# Editing a nanobody against a Geobacter STAS/SEC14 domain-containing protein

The starting design was a nanobody (VHH) modelled against helices and neighbouring loops of a STAS/SEC14 domain-containing protein from Geobacter sp. FeAm09. All structures and binding effects described here are model predictions, and experiments might show something different.

Target sequence: MTILPHVHDTRSLTVFTAKGELTFDGQMAALRDFYNGTPTADVIWDLRMTSGNRISVVELRKIVVFIKQYADRRPPGRTALVSADNLDFGWGRVVEMYAEIENLPWHIRTFSSMSEATRWING

Starting nanobody: QVQLQESGGGLVQAGGSLRLSCKASGIDEPFDLSTWYRQAPGKERELVALIDIEGVSRTVDSVKGRFTISRDNVQNTVYLEMNNLKPEDTAVYYCNARLDSRNEHYWGQGTQVTVSS

Backbone model:
Amino acid sequence: MTILPHVHDTRSLTVFTAKGELTFDGQMAALRDFYNGTPTADVIWDLRMTSGNRISVVELRKIVVFIKQYADRRPPGRTALVSADNLDFGWGRVVEMYAEIENLPWHIRTFSSMSEATRWING
Amino acid sequence: QVQLQESGGGLVQAGGSLRLSCKASGIDEPFDLSTWYRQAPGKERELVALIDIEGVSRTVDSVKGRFTISRDNVQNTVYLEMNNLKPEDTAVYYCNARLDSRNEHYWGQGTQVTVSS
């Protein structure tokens, strides 16, 4: 699994491009690097090249709890999840709800295209 | 093998109540996550509520205060209590359940809920 960040220089935006299967270890590595660096207010997770999801429910909860520890270090903003797979849409919706349960300070929404996600980030 | 069966749907007048059940068979362990979705004609399937193995639950804003999700681990059953039903709640309701040990999701066949005005 490969997750590569790209910081957009004009918009305080980080784009993560994921390939292969999503794994807990890969996701945590990307998140640790992001939050231990200088987190941007806006984030896009581009999951269109993923082949599946190996992240368990317990692991998802651990991810959300980890992110919550850094809530004060990231400026308020938006996180977009971009997936072309209908099953990933369902999982993206579950991620949105766990973020709400934990009261994360940024908005998370799931989209089927990068253009829709970028538009939401900009609007 | 593992099967989910929804029941409890039907026709009800606006303001009425229904209780949906999702009973699992072919499994000896509780699901890590259970979710109710609904799909109205001509619309995409939408998440309605979730409950996890630790009892953490949430409903979407459009049904907050009207719908309650619960689970009975002894019966391997998940419930959706629907109160103060509105015509816009008309949909086929699907349960979904996740087993982390198998990295699998299971779907029921759905149950129709029709709310007449």

Residues are numbered sequentially along each chain, not by an antibody scheme. The binder's Leu33 (CDR1), Leu47 (framework), Leu50 and Val56 (both CDR2) covered a largely hydrophobic surface formed by target Val57, Arg93, Val94, Met97 and Ile101. Also in CDR2, Asp52 and Glu54 formed salt bridges with target Arg61, and Asp52 hydrogen-bonded to target Tyr98. Binder Arg58 lay along target Met97 and Ile101 and paired with Glu100.

Target Val57 was also met by binder Asp32 (CDR1) and Asp100 (CDR3), the latter hydrogen-bonding to its backbone and touching the adjacent Ser56. Binder His105 (CDR3) rested against target Trp91.

## Trial 1: D32F/D100Y

D32F/D100Y was predicted to diminish binding greatly relative to the starting design. Both aspartates had touched target Val57, and with aromatic rings in their place the binder could not be positioned reliably. Losing the backbone hydrogen bond from binder Asp100 may have contributed, as may the added bulk.

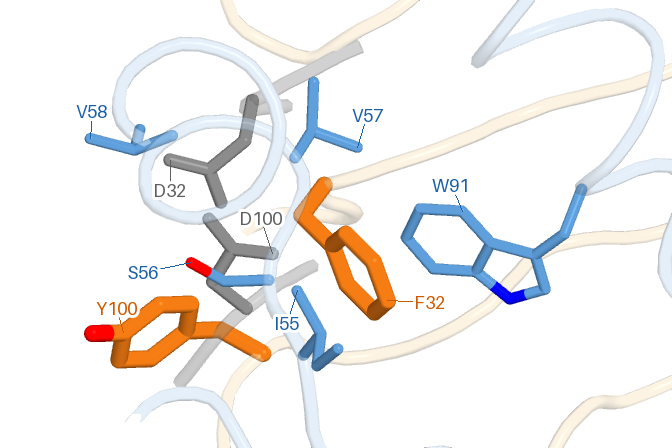
D32F and D100Y near target Ser56, Val57 and Val58, with old side chains in gray, new ones in orange and target residues in blue. These views use one predicted model apiece and draw its polar contacts as dashes; only those that persist from model to model count as bonds in the text.

## Trial 2: R58G/R102L

R58G/R102L was predicted to boost binding and became the best design so far. Glycine gave up the salt bridge to target Glu100 and only grazed Met97 and Ile101. Binder Leu50 gained contact with target Tyr98, while binder Asp61 approached the similarly charged target Glu100. Position 102 in CDR3 made no lasting contact as either residue. Removing the long Arg58 may have let CDR2 settle differently, but neither edit was tested alone.

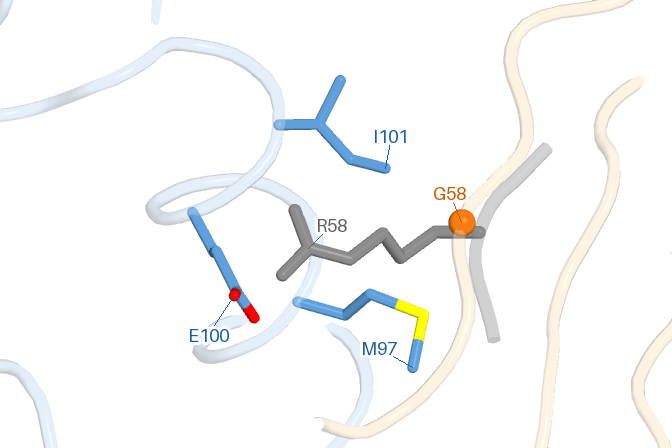
R58G beside target Met97, Glu100 and Ile101.

## Trial 3: L33T/S57Y

With L33T/S57Y, predicted affinity was far lower. Binder Leu33 had sat against target Val57 and Val94, whereas binder Ser57 had only brushed target Ile101. No dependable binding mode emerged. A shorter, more polar threonine may cover the two valines poorly, although the bulky tyrosine could also have interfered.

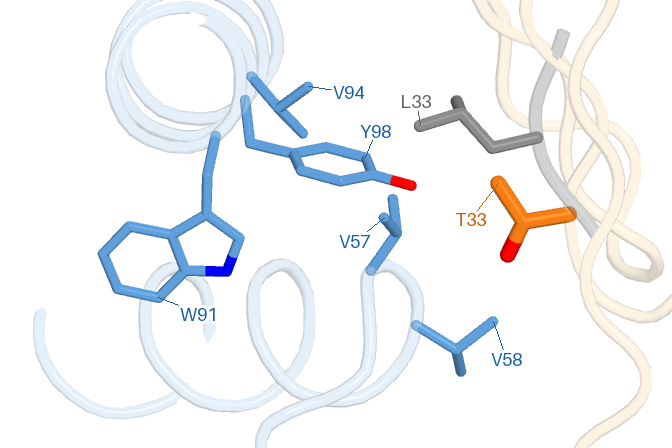
L33T among target Val57, Trp91, Val94 and Tyr98.

## Trial 4: S57T/G58R

S57T/G58R left the nanobody much less likely to bind, by the model. Faint contacts with target Met97 and Ile101 gave way to an uncertain placement. The direction agreed with trial 2, but the starting design had accommodated Arg58, so the threonine or the combination of residues may have mattered.

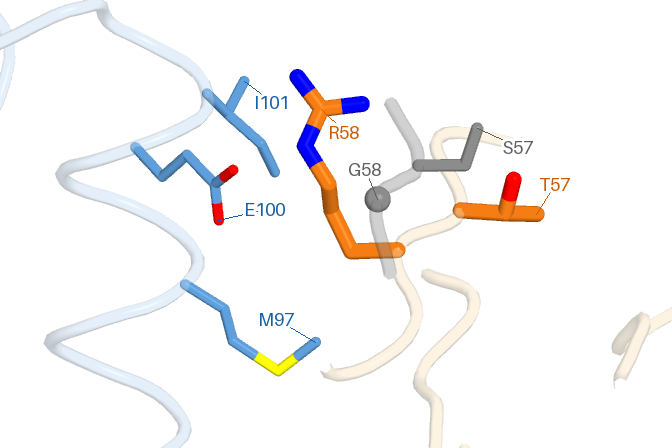
S57T and G58R near target Met97, Glu100 and Ile101.

## Trial 5: L33I/G58F

L33I/G58F was expected to reduce affinity sharply. The model found no convincing complex, although both new residues were hydrophobic. Isoleucine branches closer to the backbone than leucine and may have fitted target Val57 and Val94 less well. Alternatively, phenylalanine may have crowded target Met97 and Ile101, which glycine had scarcely reached.

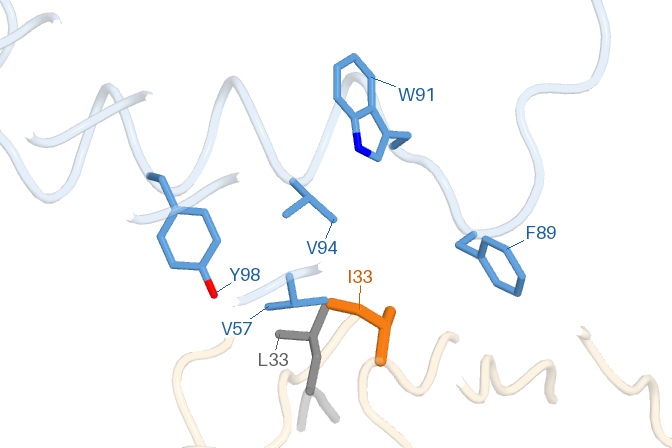
L33I with target Val57, Phe89, Trp91 and Val94.

## Trial 6: L33F/D52S

The L33F/D52S variant was predicted to bind far more weakly. It enlarged the side chain facing target Val57 and Val94 and removed the carboxylate that had engaged target Arg61 and Tyr98. Either change could have been costly, and the structure was too uncertain to show new contacts.

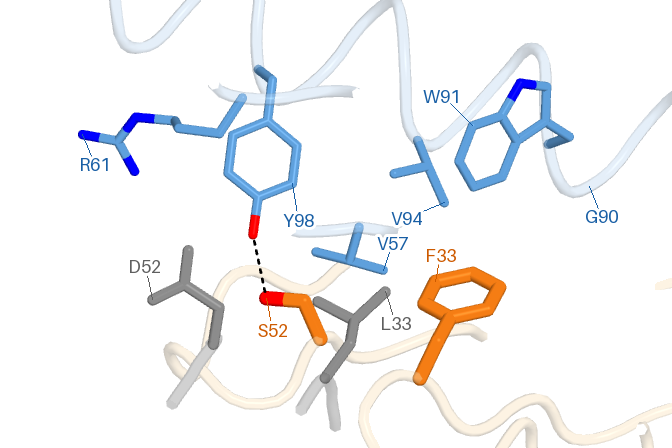
L33F and D52S near target Val57, Arg61, Val94 and Tyr98.

## Trial 7: D52N/V56L

Predicted affinity was much lower after D52N/V56L. Asparagine keeps roughly the shape of aspartate but lacks the charge for a salt bridge to target Arg61, while leucine lengthened the side chain that had met target Ile101. With no reliable arrangement to inspect, the lost charge was a plausible but unproven cause.

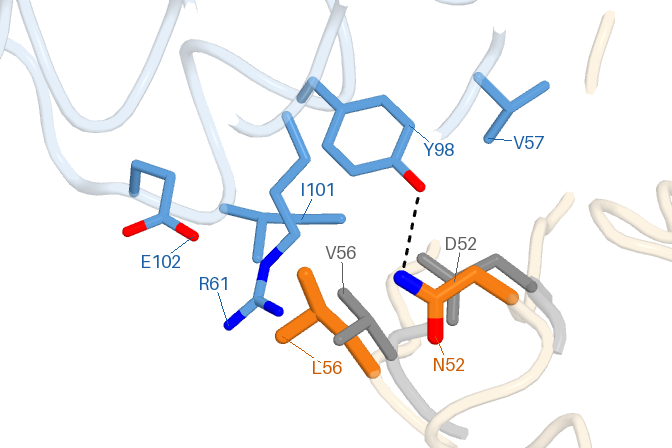
D52N and V56L beside target Arg61, Tyr98 and Ile101.

## Trial 8: D32F/D52S

D32F/D52S was predicted to diminish binding severely. Binder Asp32 had touched target Val57, and binder Asp52 had held target Arg61 and Tyr98; without them the nanobody had no well-defined position. Both edits had appeared in earlier losses with other partners, which cast suspicion on each without isolating either.

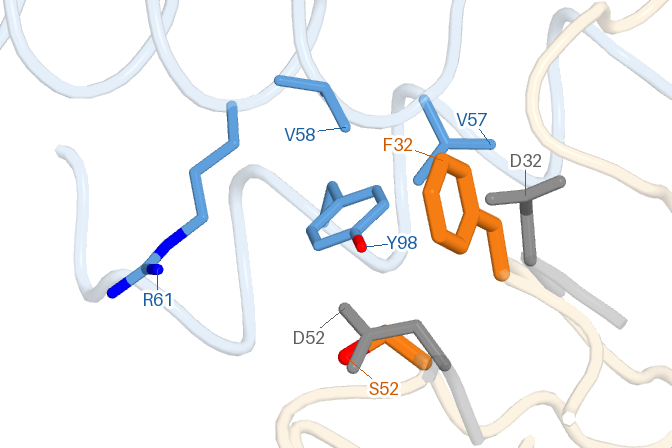
D32F and D52S with target Val57, Val58, Arg61 and Tyr98.

## Trial 9: D52Y/D100L

By the model, D52Y/D100L made binding far less likely. The pair removed both the carboxylate facing target Arg61 and Tyr98 and the one bonded to the backbone of target Val57. No trustworthy complex remained, consistent with these polar contacts helping to orient the binder. The best design so far still carried only R58G/R102L.

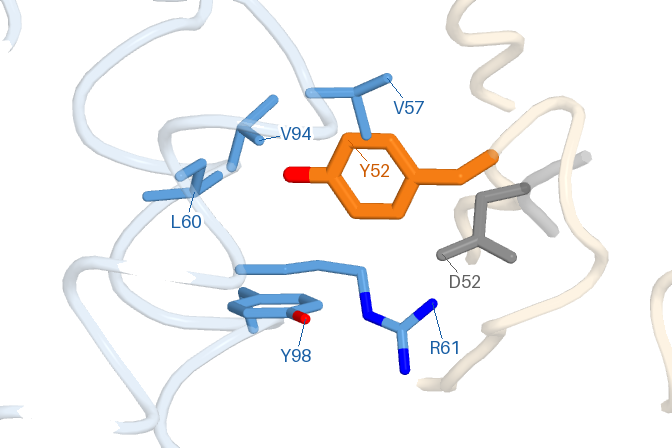
D52Y near target Val57, Arg61 and Tyr98.

## Trial 10: N103R/H105N

N103R/H105N was expected to enhance affinity, and both CDR3 edits were carried forward. Binder Asn103 had only skimmed target Asn53 and Arg54, whereas arginine lay against target Arg54 despite their shared positive charge. Binder His105, by then in marginal contact with target Asp88 and Trp91, gave way to an asparagine resting on target Phe89. Closer packing against these loops may have outweighed the repulsion.

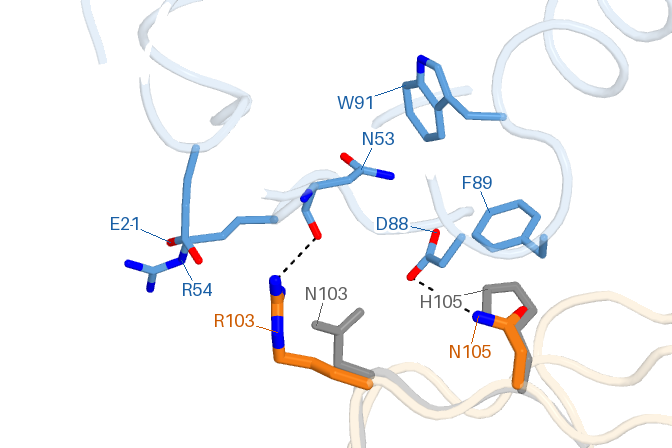
N103R and H105N near target Asn53, Arg54, Asp88, Phe89 and Trp91.

## Trial 11: D32E/D52R

D32E/D52R gave a far lower predicted affinity than the best design so far. The acid beside target Val57 grew longer, and the partner of target Arg61 became positive. Repulsion in place of a salt bridge is a reasonable inference, although the model could not settle on a placement that would show it.

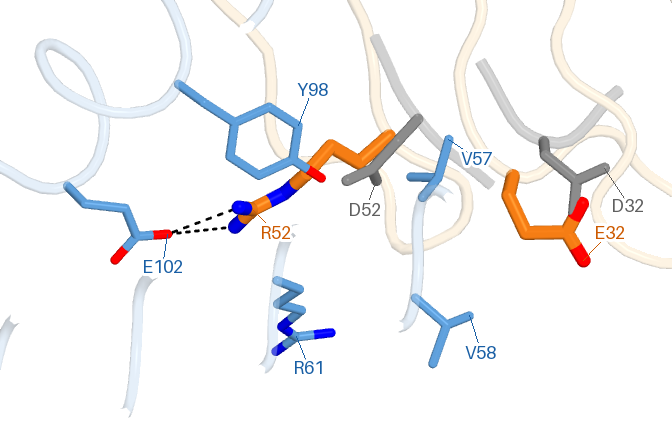
D32E and D52R beside target Val57, Arg61 and Tyr98.

## Trial 12: D32I/D52W

The D32I/D52W variant was predicted to bind much more weakly. Isoleucine kept the contact with target Val57 and added Val58. Tryptophan lay against target Val57, Arg61 and Tyr98, without the former salt bridge or hydrogen bond.

Elsewhere, binder Arg45 and Trp107 reached target Phe89, and binder Arg98 reached target Val57. However, binder Leu50, Val56 and Asp100 lost their packing against target Tyr98, Ile101 and Ser56, respectively. The new contacts apparently did not make up for those surrendered.

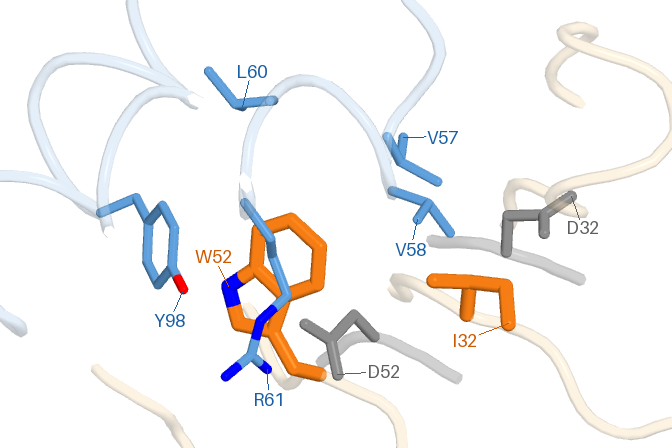
D32I and D52W with target Val57, Val58, Arg61 and Tyr98.

## Trial 13: L50V/E54R

L50V/E54R was expected to reduce affinity greatly. Binder Leu50 had spanned target Met97, Tyr98 and Ile101, but the shorter valine reached only Met97. The new arginine lay against target Arg61, putting like charges where a salt bridge had been. Both changes looked unfavorable, and a new contact between binder Trp107 and target Phe89 did not rescue the design.

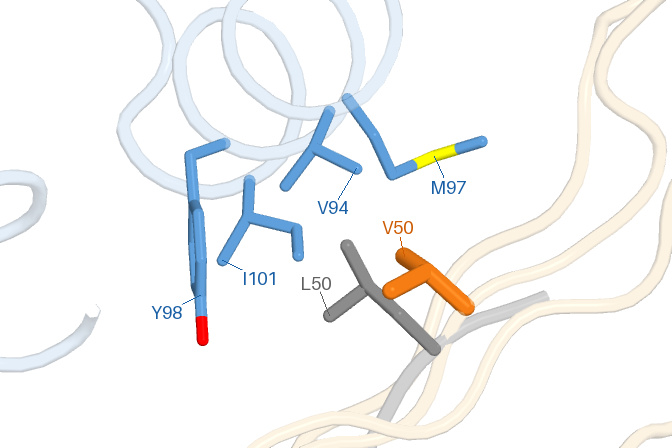
L50V facing target Val94, Met97, Tyr98 and Ile101.

## Trial 14: D100S/R103H

Predicted affinity was lower with D100S/R103H, though the drop was less severe. Serine still touched target Ser56 but lost the hydrogen bond to the Val57 backbone. Histidine stayed against target Arg54 and exchanged repulsion for a hydrogen bond, while binder Leu33 and Leu50 gained target Tyr98 and Val94, respectively. Since those changes appeared benign, the missing backbone bond was the likelier cause.

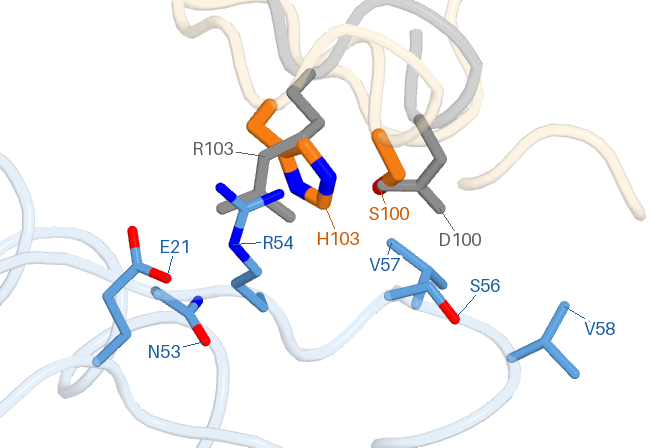
D100S and R103H near target Arg54, Ser56 and Val57.

## Trial 15: D52W/V56L

D52W/V56L was predicted to diminish binding. Tryptophan again traded the aspartate's polar bonds for packing against target Val57, Arg61 and Tyr98, and leucine reached target Tyr98 as well as Ile101. Binder Leu50 shifted from target Tyr98 to Val94, and binder Tyr37 and Arg45 met target Phe89. The loss was smaller than in trial 12, so V56L appeared a more tolerable partner for D52W than D32I had been.

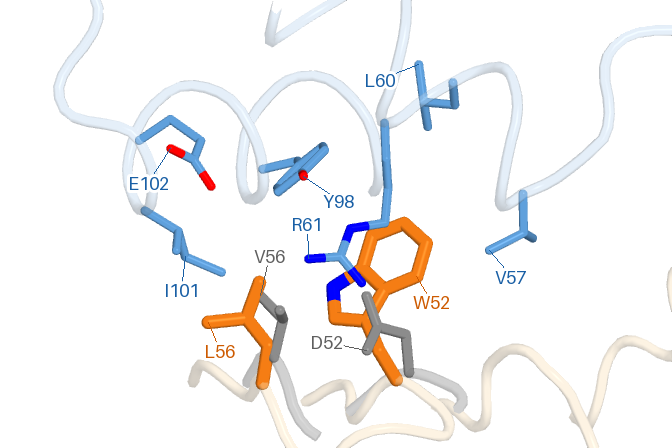
D52W and V56L beside target Val57, Arg61, Tyr98 and Ile101.

## Trial 16: D28T/E104K

D28T/E104K made the nanobody more likely to bind, by the model, and both edits were kept. Neither position 28 in CDR1 nor position 104 in CDR3 held a consistent contact with the target before or after. The pair made the binder's net charge more positive, but the contacts did not explain the gain.

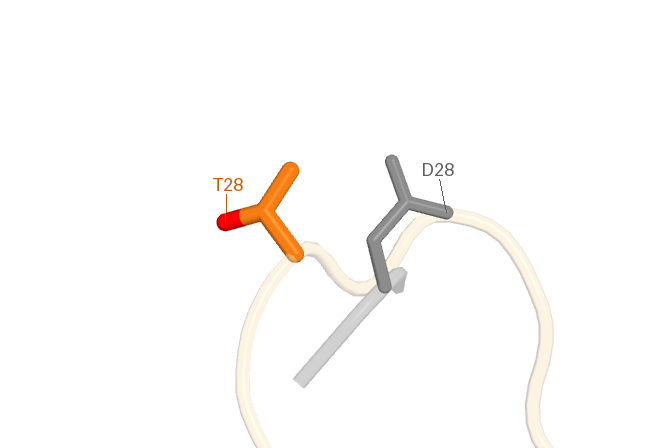
D28T, with no target residue near enough to be drawn.

## Trial 17: S34N/G58N

The S34N/G58N variant was predicted to bind more tightly and became the best design so far. Where glycine had made only glancing contact, binder Asn58 nestled against target Met97 and Ile101 and hydrogen-bonded to both the Met97 backbone and Glu100. A compact amide, able to donate and accept hydrogen bonds, seemed well suited to this spot. Binder position 34 made no persistent target contact in either form, although an indirect contribution could not be excluded.

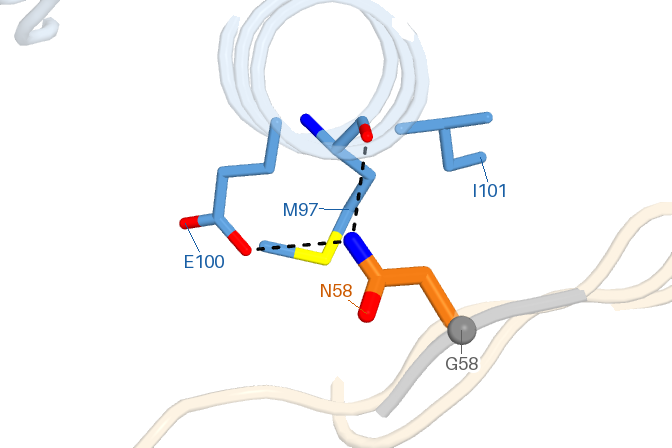
G58N beside target Met97, Glu100 and Ile101.

## Trial 18: L50D/D100E

L50D/D100E was expected to reduce affinity steeply and was not kept. Aspartate put a charge where leucine had covered the hydrophobic target Val94 and Met97, while glutamate lengthened the side chain bonded to the backbone of target Val57. The binder's position became uncertain, perhaps because burying a charge is costly or because the hydrogen bond no longer fitted.

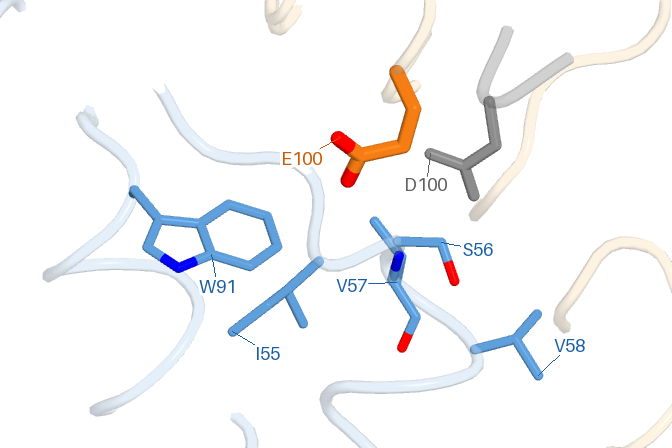
D100E near target Ser56, Val57 and Val58.

## The design carrying D28T/S34N/G58N/R102L/N103R/E104K/H105N

The overall best design came from trial 17, its position 58 having passed from arginine through glycine to asparagine. Its predicted affinity was far higher than that of the starting design, and its interface was modelled with confidence.

Final nanobody: QVQLQESGGGLVQAGGSLRLSCKASGITEPFDLNTWYRQAPGKERELVALIDIEGVSNTVDSVKGRFTISRDNVQNTVYLEMNNLKPEDTAVYYCNARLDSLRKNYWGQGTQVTVSS

The original hydrophobic contacts of binder Leu33, Leu47, Leu50 and Val56 remained, as did the polar bonds of Asp52 and Asp100. Binder Glu54 touched target Arg61 but no longer formed a salt bridge. The framework took a larger part, with Tyr37, Arg45 and Trp107 gathered around target Phe89 and binder Val60 against target Met97. Binder Lys64 paired with target Glu100, which remained close to binder Asp61, and binder Arg98 paired with target Asp88.

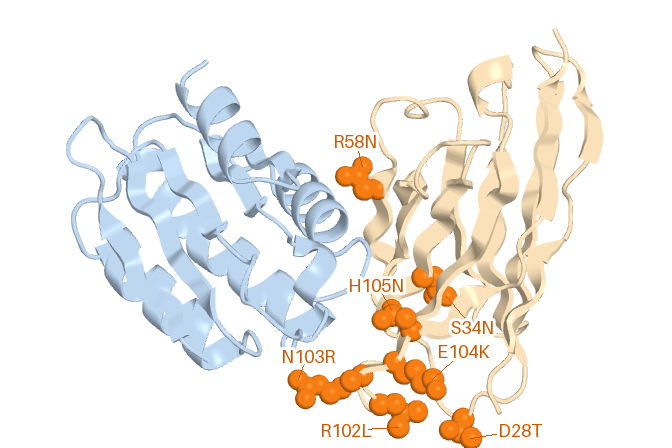
The whole final complex, with the target in pale blue, the binder in pale orange and side chains that differ from the start as orange spheres.

## What this target wants from a binder

Because edits came in pairs, preferences at single positions are inferences. The predictions favor a hydrophobic centre, with binder Leu33, Leu47, Leu50 and Val56 covering target Val57, Val94, Met97 and Ile101. They also favor two short acids on the binder: Asp52 for target Arg61 and Tyr98, and Asp100 for the backbone of target Val57. Every pair that replaced either aspartate, Leu33 or Leu50 lowered predicted affinity, as did every pair that replaced Asp32.

Around that centre, the predictions favor a compact hydrogen-bonding residue at binder position 58, a side chain at 103 that reaches target Arg54, and packing around target Phe89. They argue against positive charge facing target Arg61, a shortened or charged residue at binder position 50, and large side chains at 58. Above all, they disfavor exchanging the aspartates' polar bonds for hydrophobic bulk, even when the larger residue touches more of the target.